Student: What surface of the target, a DUF4259 domain-containing protein from Streptomycetaceae, does this 81-residue minibinder cover?

The target is: MGTWDTGPFDNDSAADFAGDLDDAKPEDREALIRGVLTRTVDATGWLTEGEEAVAAAALIAAQCPGGEPIDTPYGPEEPMPAFPDDLRTLADKALAGIISDQAGAASNWVDPEDWKQWRANLNRLRAVLAPPSPSIPLFDVEQ

The starting binder is: SPDAERVARDIAILKRIGRATARTLLEGEDPGEAEAAWQRTFAYFLREVAKKPRPPTYQPLYLMLMAKVRRGARRVRRERA

This is the structural model for those sequences.
């Protein structure tokens, strides 16, 4: 149970989850991703799968416009399926819960600079998953 | 440099520990395959360390290597299933 950097796969829980995805049949990988996100969103107490949910969200974000590819030896080695669009919303909601849970994954950080970087990383994922809607300026809408 | 010498010493220690751990995790598998898996693991670990903006201390290095050793062993067993 260790963490060595602030990236989404830089901990034992996320790396093991990546291994679970590799071990799964290709057709089951979406369900594993959806399952961890659903349990995180629906949690009524401590978030016990926060690190796995961050990893899942990063995999979905990597398929989105503006998303960073997963470039780490600790991520999945097998290909991920194209994730349906509802997973973007689910992942964003899970990340919101993880960021707000001071007793869960946020409590793993001894160094405040690492905590700040981790939180910034999660917020960057959220921006990719749920970008602002294209705006139509009100003063231009009738022209 | 003193940081480069420290990291080199730490990596030398971790290489011995990591290889022993990899052999233990793949006990019962073909020894040639276990050694090849270890060599791939160590090569990837060295590349990841080289990407760090500052040399990591011993504990992050240990955690990085052991996580990859476990992933390598899982890959070997998965591919034989």
């Amino acid at each position: 149970m260790g963490t060595w950097d602030t990236g989404p796969f830089d901990n034992d829980s996320a790396a093991d989850f990546a291994g679970d995805l590799d071990d799964a049949k290709p057709e089951d990988r979406e369900a594993l991703i959806r399952g961890v996100l659903t349990r995180t969103v629906d949690a009524t107490g401590w978030l016990t799968e926060g690190e796995e949910a961050v990893a899942a969200a990063a995999l979905i974000a990597a398929q989105c416009p503006g998303g960073e590819p997963i470039d780490t030896p600790y991520g999945p080695e097998e290909p991920m399926p194209a994730f349906p669009d509802d997973l973007r919303t689910l992942a964003d909601k899970a990340l919101a819960g993880i960021i707000s849970d001071q007793a869960g994954a946020a409590s793993n950080w001894v160094d405040p600079e690492d905590w700040k970087q981790w939180r910034a990383n999660l917020n960057r994922l959220r921006a990719v998953l749920a970008p602002p809607s294209p705006s139509i300026p009100l003063f231009d809408v009738e022209q | 440099s003193p940081d480069a010498e420290r990291v080199a010493r730490d990596i030398a220690i971790l290489k011995r520990i990591g290889r022993a751990t990899a052999r233990t995790l793949l006990e019962g598998e073909d020894p040639g395959e276990a050694e090849a898996a270890w060599q791939r693991t160590f090569a990837y670990f060295l590349r990841e360390v080289a990407k760090k903006p500052r040399p990591p201390t011993y504990q992050p290095l240990y955690l990085m290597l052991m996580a990859k050793v476990r992933r390598g062993a899982r890959r070997v067993r998965r591919e034989r299933a």

Tutor: A largely acidic one. A target helix presents Asp12, Asp16, Asp20, Asp22 and Asp23, while loops add Glu77 and the rings of Trp4, Pro73 and Tyr74. The binder covers it mainly with helix 3. All structures and binding effects discussed here are computed, and none is measured. Each candidate is built on the incumbent, the best design so far, and compared with it.

Student: What happens with binder mutations Ala67 to Leu and Arg78 to Asn, in helix 3?

Tutor: Predicted binding is weaker. Ala67 sits against target Trp4 and Tyr74, and Arg78 forms salt bridges with target Asp23, Glu77 and Glu78. Crowding or lost charge could matter, but the candidate cannot be placed reliably.

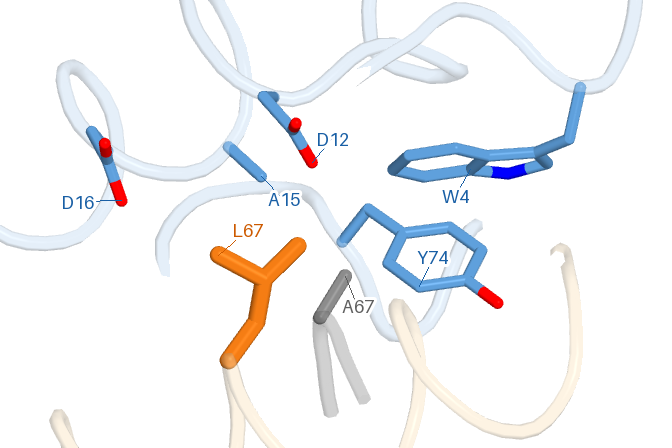
Ala67 to Leu near target Trp4 and Tyr74, with the old side chain gray, the new orange and target residues blue. These views use one predicted model apiece and draw its polar contacts as dashes; the discussion ignores those that don't recur across predictions.

Student: And Pro60 to Lys with Arg75 to Ala, in the same helix?

Tutor: Predicted affinity is much higher, making this the incumbent. Pro60 only grazes target Trp4, whereas lysine rests on it and pairs with target Asp114. Ala75 gives up a salt bridge to target Glu77. The lysine contacts may outweigh that loss, though neither mutation is isolated.

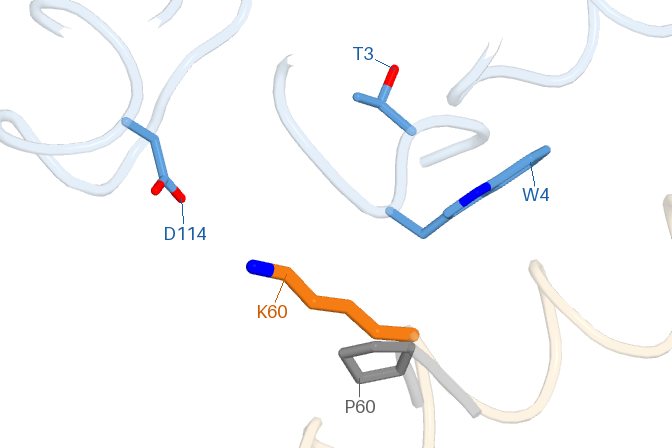
Pro60 to Lys near target Trp4 and Asp114.

Student: What about Arg74 to Met?

Tutor: It is predicted to be strongly deleterious. From helix 3, Arg74 pairs with target Asp20 and Asp23 and hydrogen-bonds to the backbone of Asp16 and Gly19. Methionine's placement is uncertain, but its side chain can do neither job, which probably explains the drop.

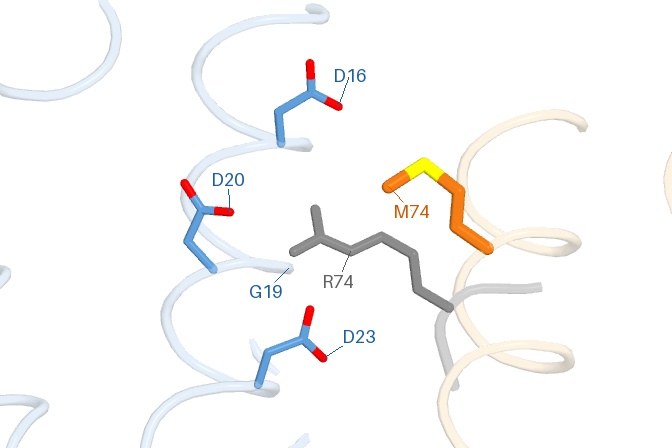
Arg74 to Met near target Asp20 and Asp23.

Student: Met64 to Trp with Lys68 to Arg?

Tutor: Predicted binding is much weaker. In helix 3, Met64 lies against target Trp4 and makes a backbone hydrogen bond with Tyr74, while Lys68 meets target Pro73, Tyr74 and Glu77. No dependable arrangement emerges; the larger side chains may not fit among these rings.

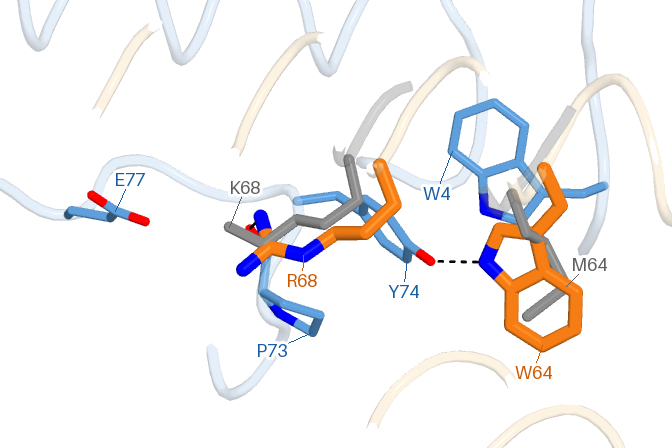
Met64 to Trp and Lys68 to Arg near target Trp4, Pro73 and Tyr74.

Student: Lys52 to Leu and Thr57 to Ser in the loop, plus Arg71 to Lys in helix 3?

Tutor: Predicted affinity is far lower. Leu52 loses the salt bridge to target Asp5, and Lys60 switches to that acid from target Asp114. Position 57 makes no lasting contact either way. Lys71 keeps target Asp22 but leaves Ala15, Ala18 and Gly19 for Pro73 and Glu77. No single mutation can be blamed.

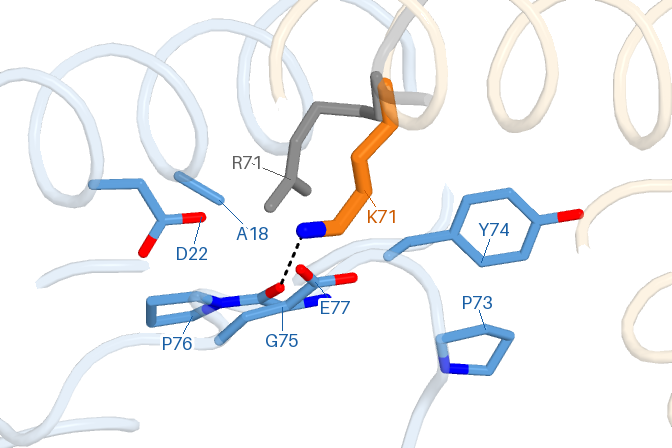
Arg71 to Lys near target Asp22, Pro73 and Glu77.

Student: Met64 to Arg, Arg70 to His and Arg71 to Gly?

Tutor: Together they are predicted to be strongly deleterious, leaving the binding geometry unresolved. Plausibly, the helix 3 salt bridges from Arg70 to target Asp12 and from Arg71 to target Asp22 are missed, and a charge replaces methionine poorly beside target Trp4.

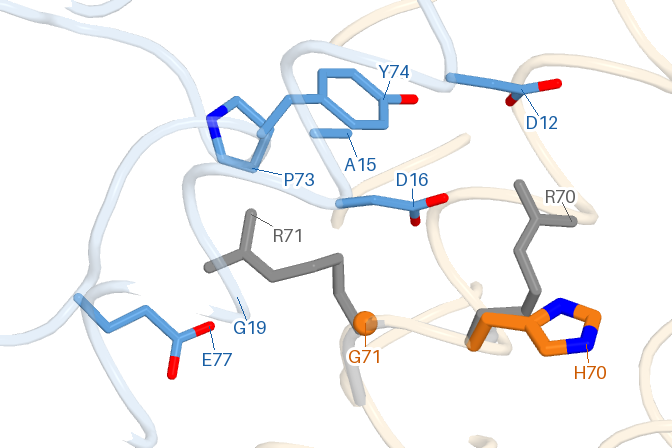
Arg70 to His and Arg71 to Gly, laid onto the earlier design's pose, near target Asp12 and Tyr74.

Student: Tyr44 to Thr in helix 2, with Arg71 to Lys and Ala75 to Arg?

Tutor: Predicted binding is stronger, and this becomes the incumbent. Thr44 still touches target Pro73, Lys71 keeps target Asp22 while leaning on Pro73, Tyr74 and Glu77, and Arg75 recovers its salt bridge to Glu77. Elsewhere, Arg70 gains target Asp16 and Lys68 loses its polar contacts. Credit cannot be divided, but Lys71 is evidently acceptable in this company.

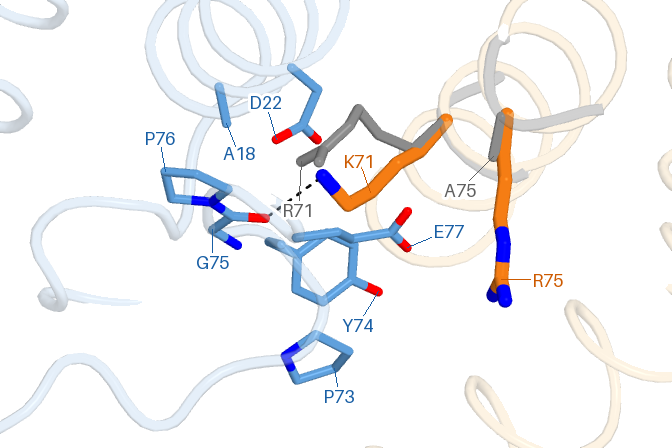
Arg71 to Lys and Ala75 to Arg near target Asp22 and Glu77.

Student: Glu48 to Asp in helix 2, with Leu63 to Arg and Arg78 to Lys in helix 3?

Tutor: Predicted affinity is much lower. In the incumbent, Glu48 touches target Pro73, Leu63 covers target Gly2 and Trp4, and Arg78 pairs with target Asp22, Asp23 and Glu77. Charge at a hydrophobic contact may be costly, but there is no trustworthy complex to inspect.

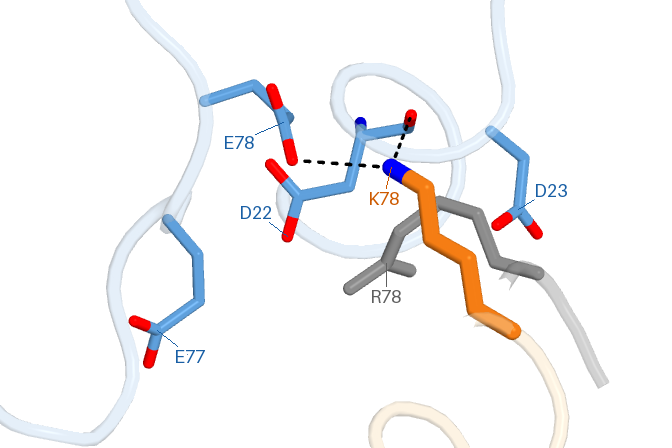
Arg78 to Lys near target Asp22, Asp23 and Glu77.

Student: Lys68 to Leu?

Tutor: This mutation is predicted to be beneficial and joins the incumbent. Lys68, now without its salt bridge, simply lies against target Pro73 and Tyr74. Leucine keeps that packing, probably sparing the cost of partly burying a charge. Arg75 also settles against target Glu77.

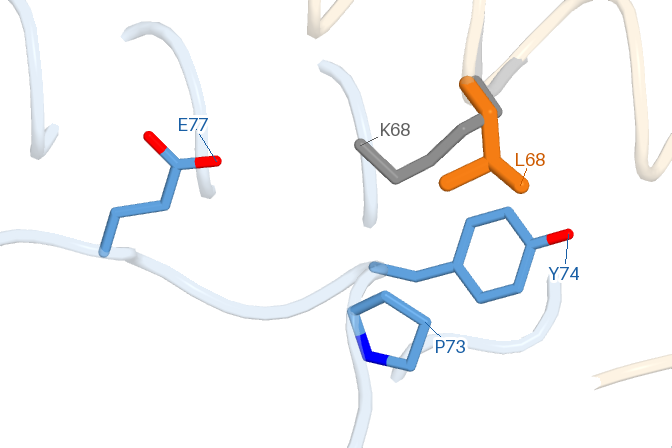
Lys68 to Leu near target Pro73 and Tyr74.

Student: Lys60 to Leu, Leu68 to Phe and Arg75 to Phe?

Tutor: Predicted binding is far weaker. Positions 60 and 68 keep their packing partners, but Phe75 cannot pair with target Glu77, Leu63 leaves target Trp4, and Lys71 leaves target Tyr74. Shedding positive charge against an acidic surface may contribute.

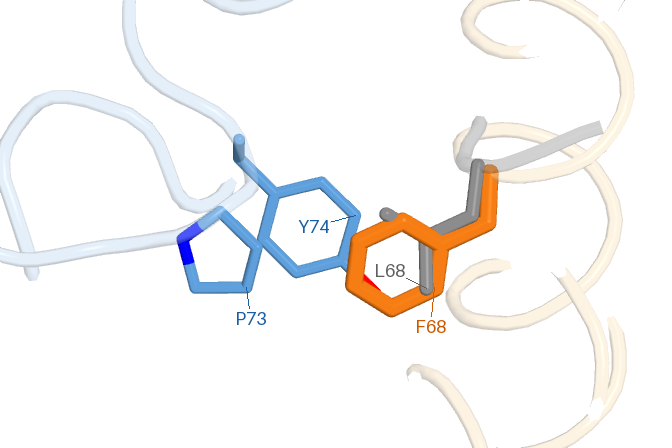
Leu68 to Phe near target Pro73 and Tyr74.

Student: How does Ala67 to Met fare?

Tutor: It is predicted to be neutral, so the incumbent stays. Methionine retains target Trp4 and Tyr74 and reaches Asp12 and Ala15, but Lys71 loses its salt bridge to target Asp22 and some packing. Gains and losses may cancel.

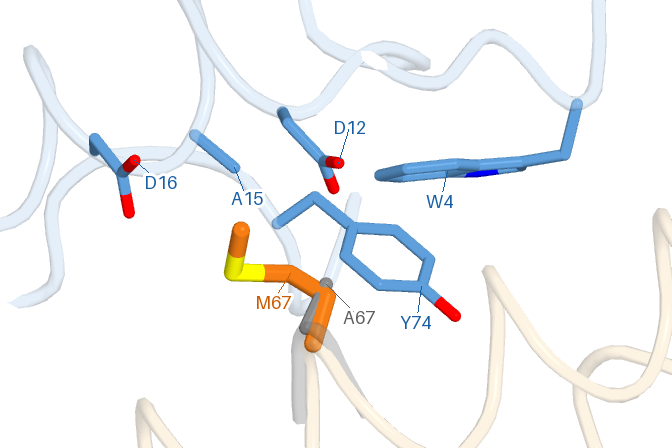
Ala67 to Met near target Trp4, Asp12, Ala15 and Tyr74.

Student: And Arg75 to Tyr?

Tutor: Predicted affinity is about the same, and arginine stays. Positions 75 and 78 both lose their salt bridges to target Glu77, suggesting that these pairings add little.

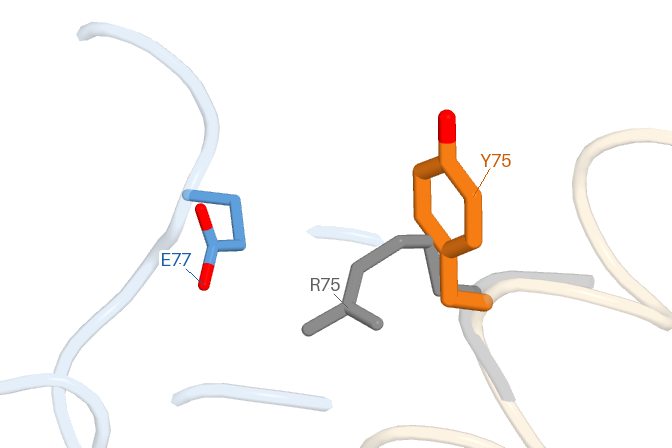
Arg75 to Tyr near target Glu77.

Student: Arg70 to Asn with Lys71 to Tyr?

Tutor: The pair is predicted to be deleterious. Asn70 lets go of target Asp12 and Asp16. Tyr71 touches target Gly19 and Glu77 but offers Asp22 a hydrogen bond in place of a salt bridge. Neutral side chains seem to serve these acids less well.

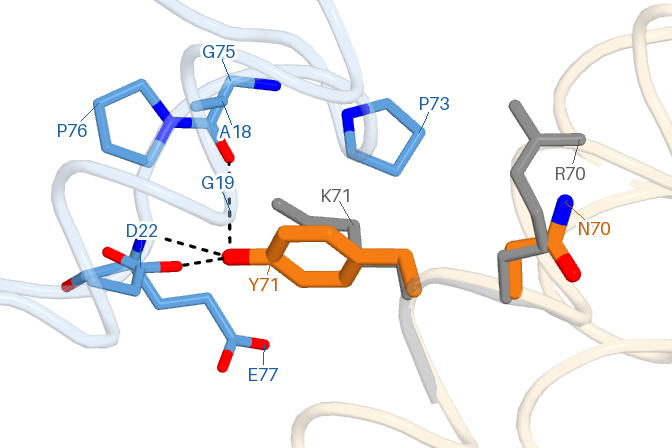
Arg70 to Asn and Lys71 to Tyr, with target Gly19, Asp22 and Glu77.

Student: Leu63 to Ile?

Tutor: Predicted binding is essentially unchanged, and leucine remains. Both isomers cover target Gly2 and Trp4, so their branching appears to matter little.

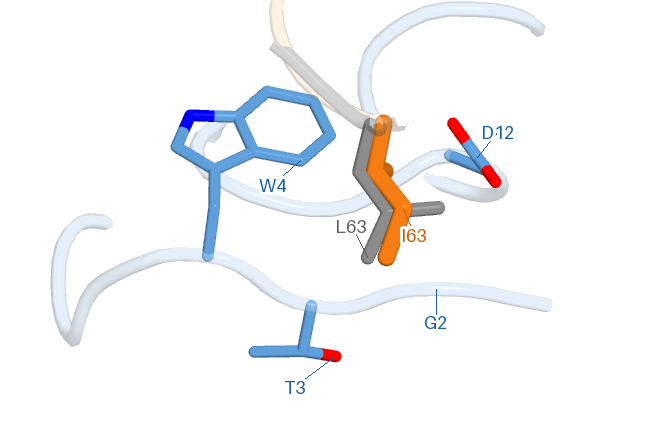
Leu63 to Ile near target Gly2 and Trp4.

Student: Glu48 to Val, Leu68 to Phe and Arg78 to Lys?

Tutor: This candidate has much lower predicted affinity. Val48 and Phe68 keep their packing partners. Lys78 trades salt bridges with target Asp23 and Glu77 for Glu78, while Arg70 loses target Asp16 and Lys71 swaps target Asp22 for Glu77. Poorer pairing along the acidic helix is a plausible cause.

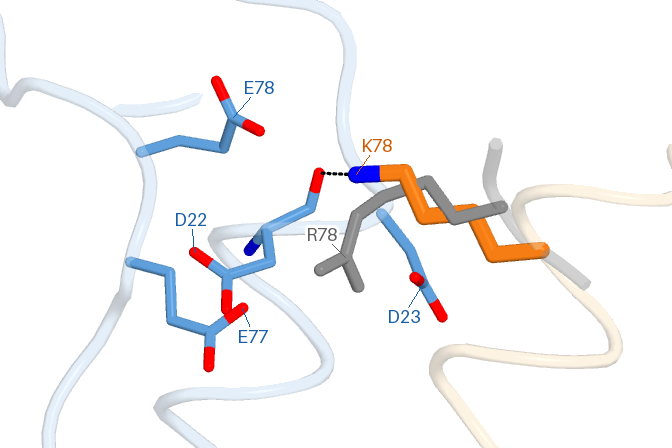
Arg78 to Lys near target Asp23, Glu77 and Glu78.

Student: What about Thr44 to Ile?

Tutor: It is predicted to be neutral and is not kept. Either side chain rests on target Pro73, so threonine's hydroxyl seems dispensable.

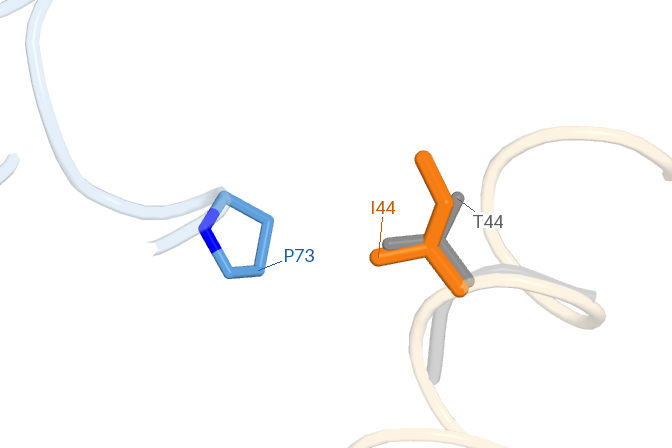
Thr44 to Ile near target Pro73.

Student: Ala34 to Val, in helix 2?

Tutor: Predicted affinity hardly moves, and the incumbent stands. Neither residue engages the target consistently, which probably explains the indifference.

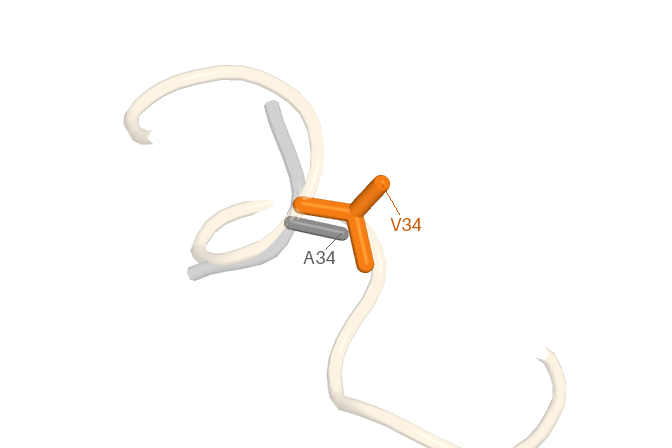
Ala34 to Val, with no target residue close enough to draw.

Student: Met64 to Trp with Arg74 to Tyr?

Tutor: Predicted binding is much weaker, and the candidate's position on the target is unclear. Tryptophan may crowd target Trp4, and tyrosine cannot replace arginine's salt bridges to target Asp20 and Asp23.

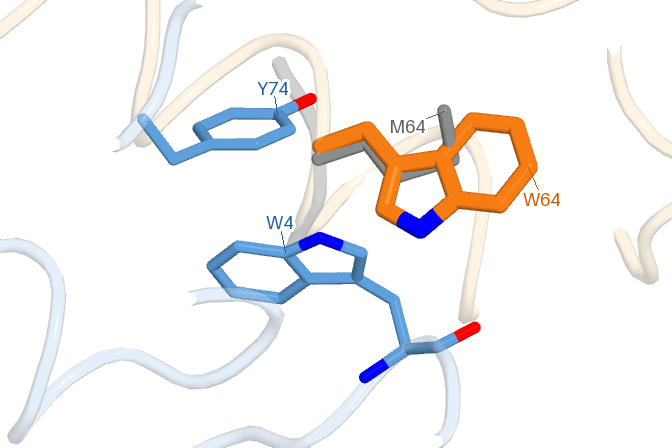
Met64 to Trp near target Trp4 and Tyr74.

Student: Which design comes out best overall?

Tutor: The one carrying Tyr44 to Thr, Pro60 to Lys, Lys68 to Leu and Arg71 to Lys, with Arg75 restored. Its interface is confidently modelled, and its predicted binding is much stronger than the starting binder's.

Its sequence is: SPDAERVARDIAILKRIGRATARTLLEGEDPGEAEAAWQRTFATFLREVAKKPRPPTYQKLYLMLMALVRKGARRVRRERA

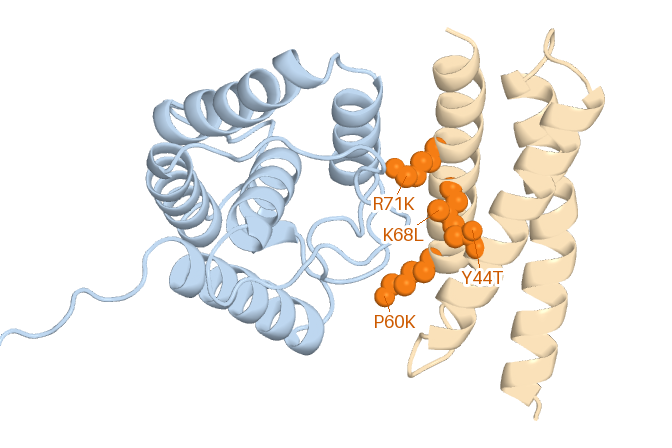
The final complex, with the target pale blue, the binder pale orange and side chains that differ from the start as orange spheres.

Student: So what does this target want from a binder?

Tutor: The predictions favor a helix combining positive charge with moderately sized hydrophobic groups. Binder Arg70, Lys71, Arg74 and Arg78 meet the target's acidic helix, with the clearest case for Arg74, and Lys52 pairs with target Asp5. Leu or Ile at 63, Met64, Ala or Met at 67, and Leu68 cover target Trp4, Pro73 and Tyr74. Lys60 also rests on target Trp4, although its Asp114 salt bridge does not persist. Binder positions 34, 44 and 75 allow some variety.

The predictions argue against removing charges that face the acidic helix. They also disfavor candidates carrying Arg63, Trp or Arg at 64, Phe68 or Lys78, though these appear only alongside other mutations.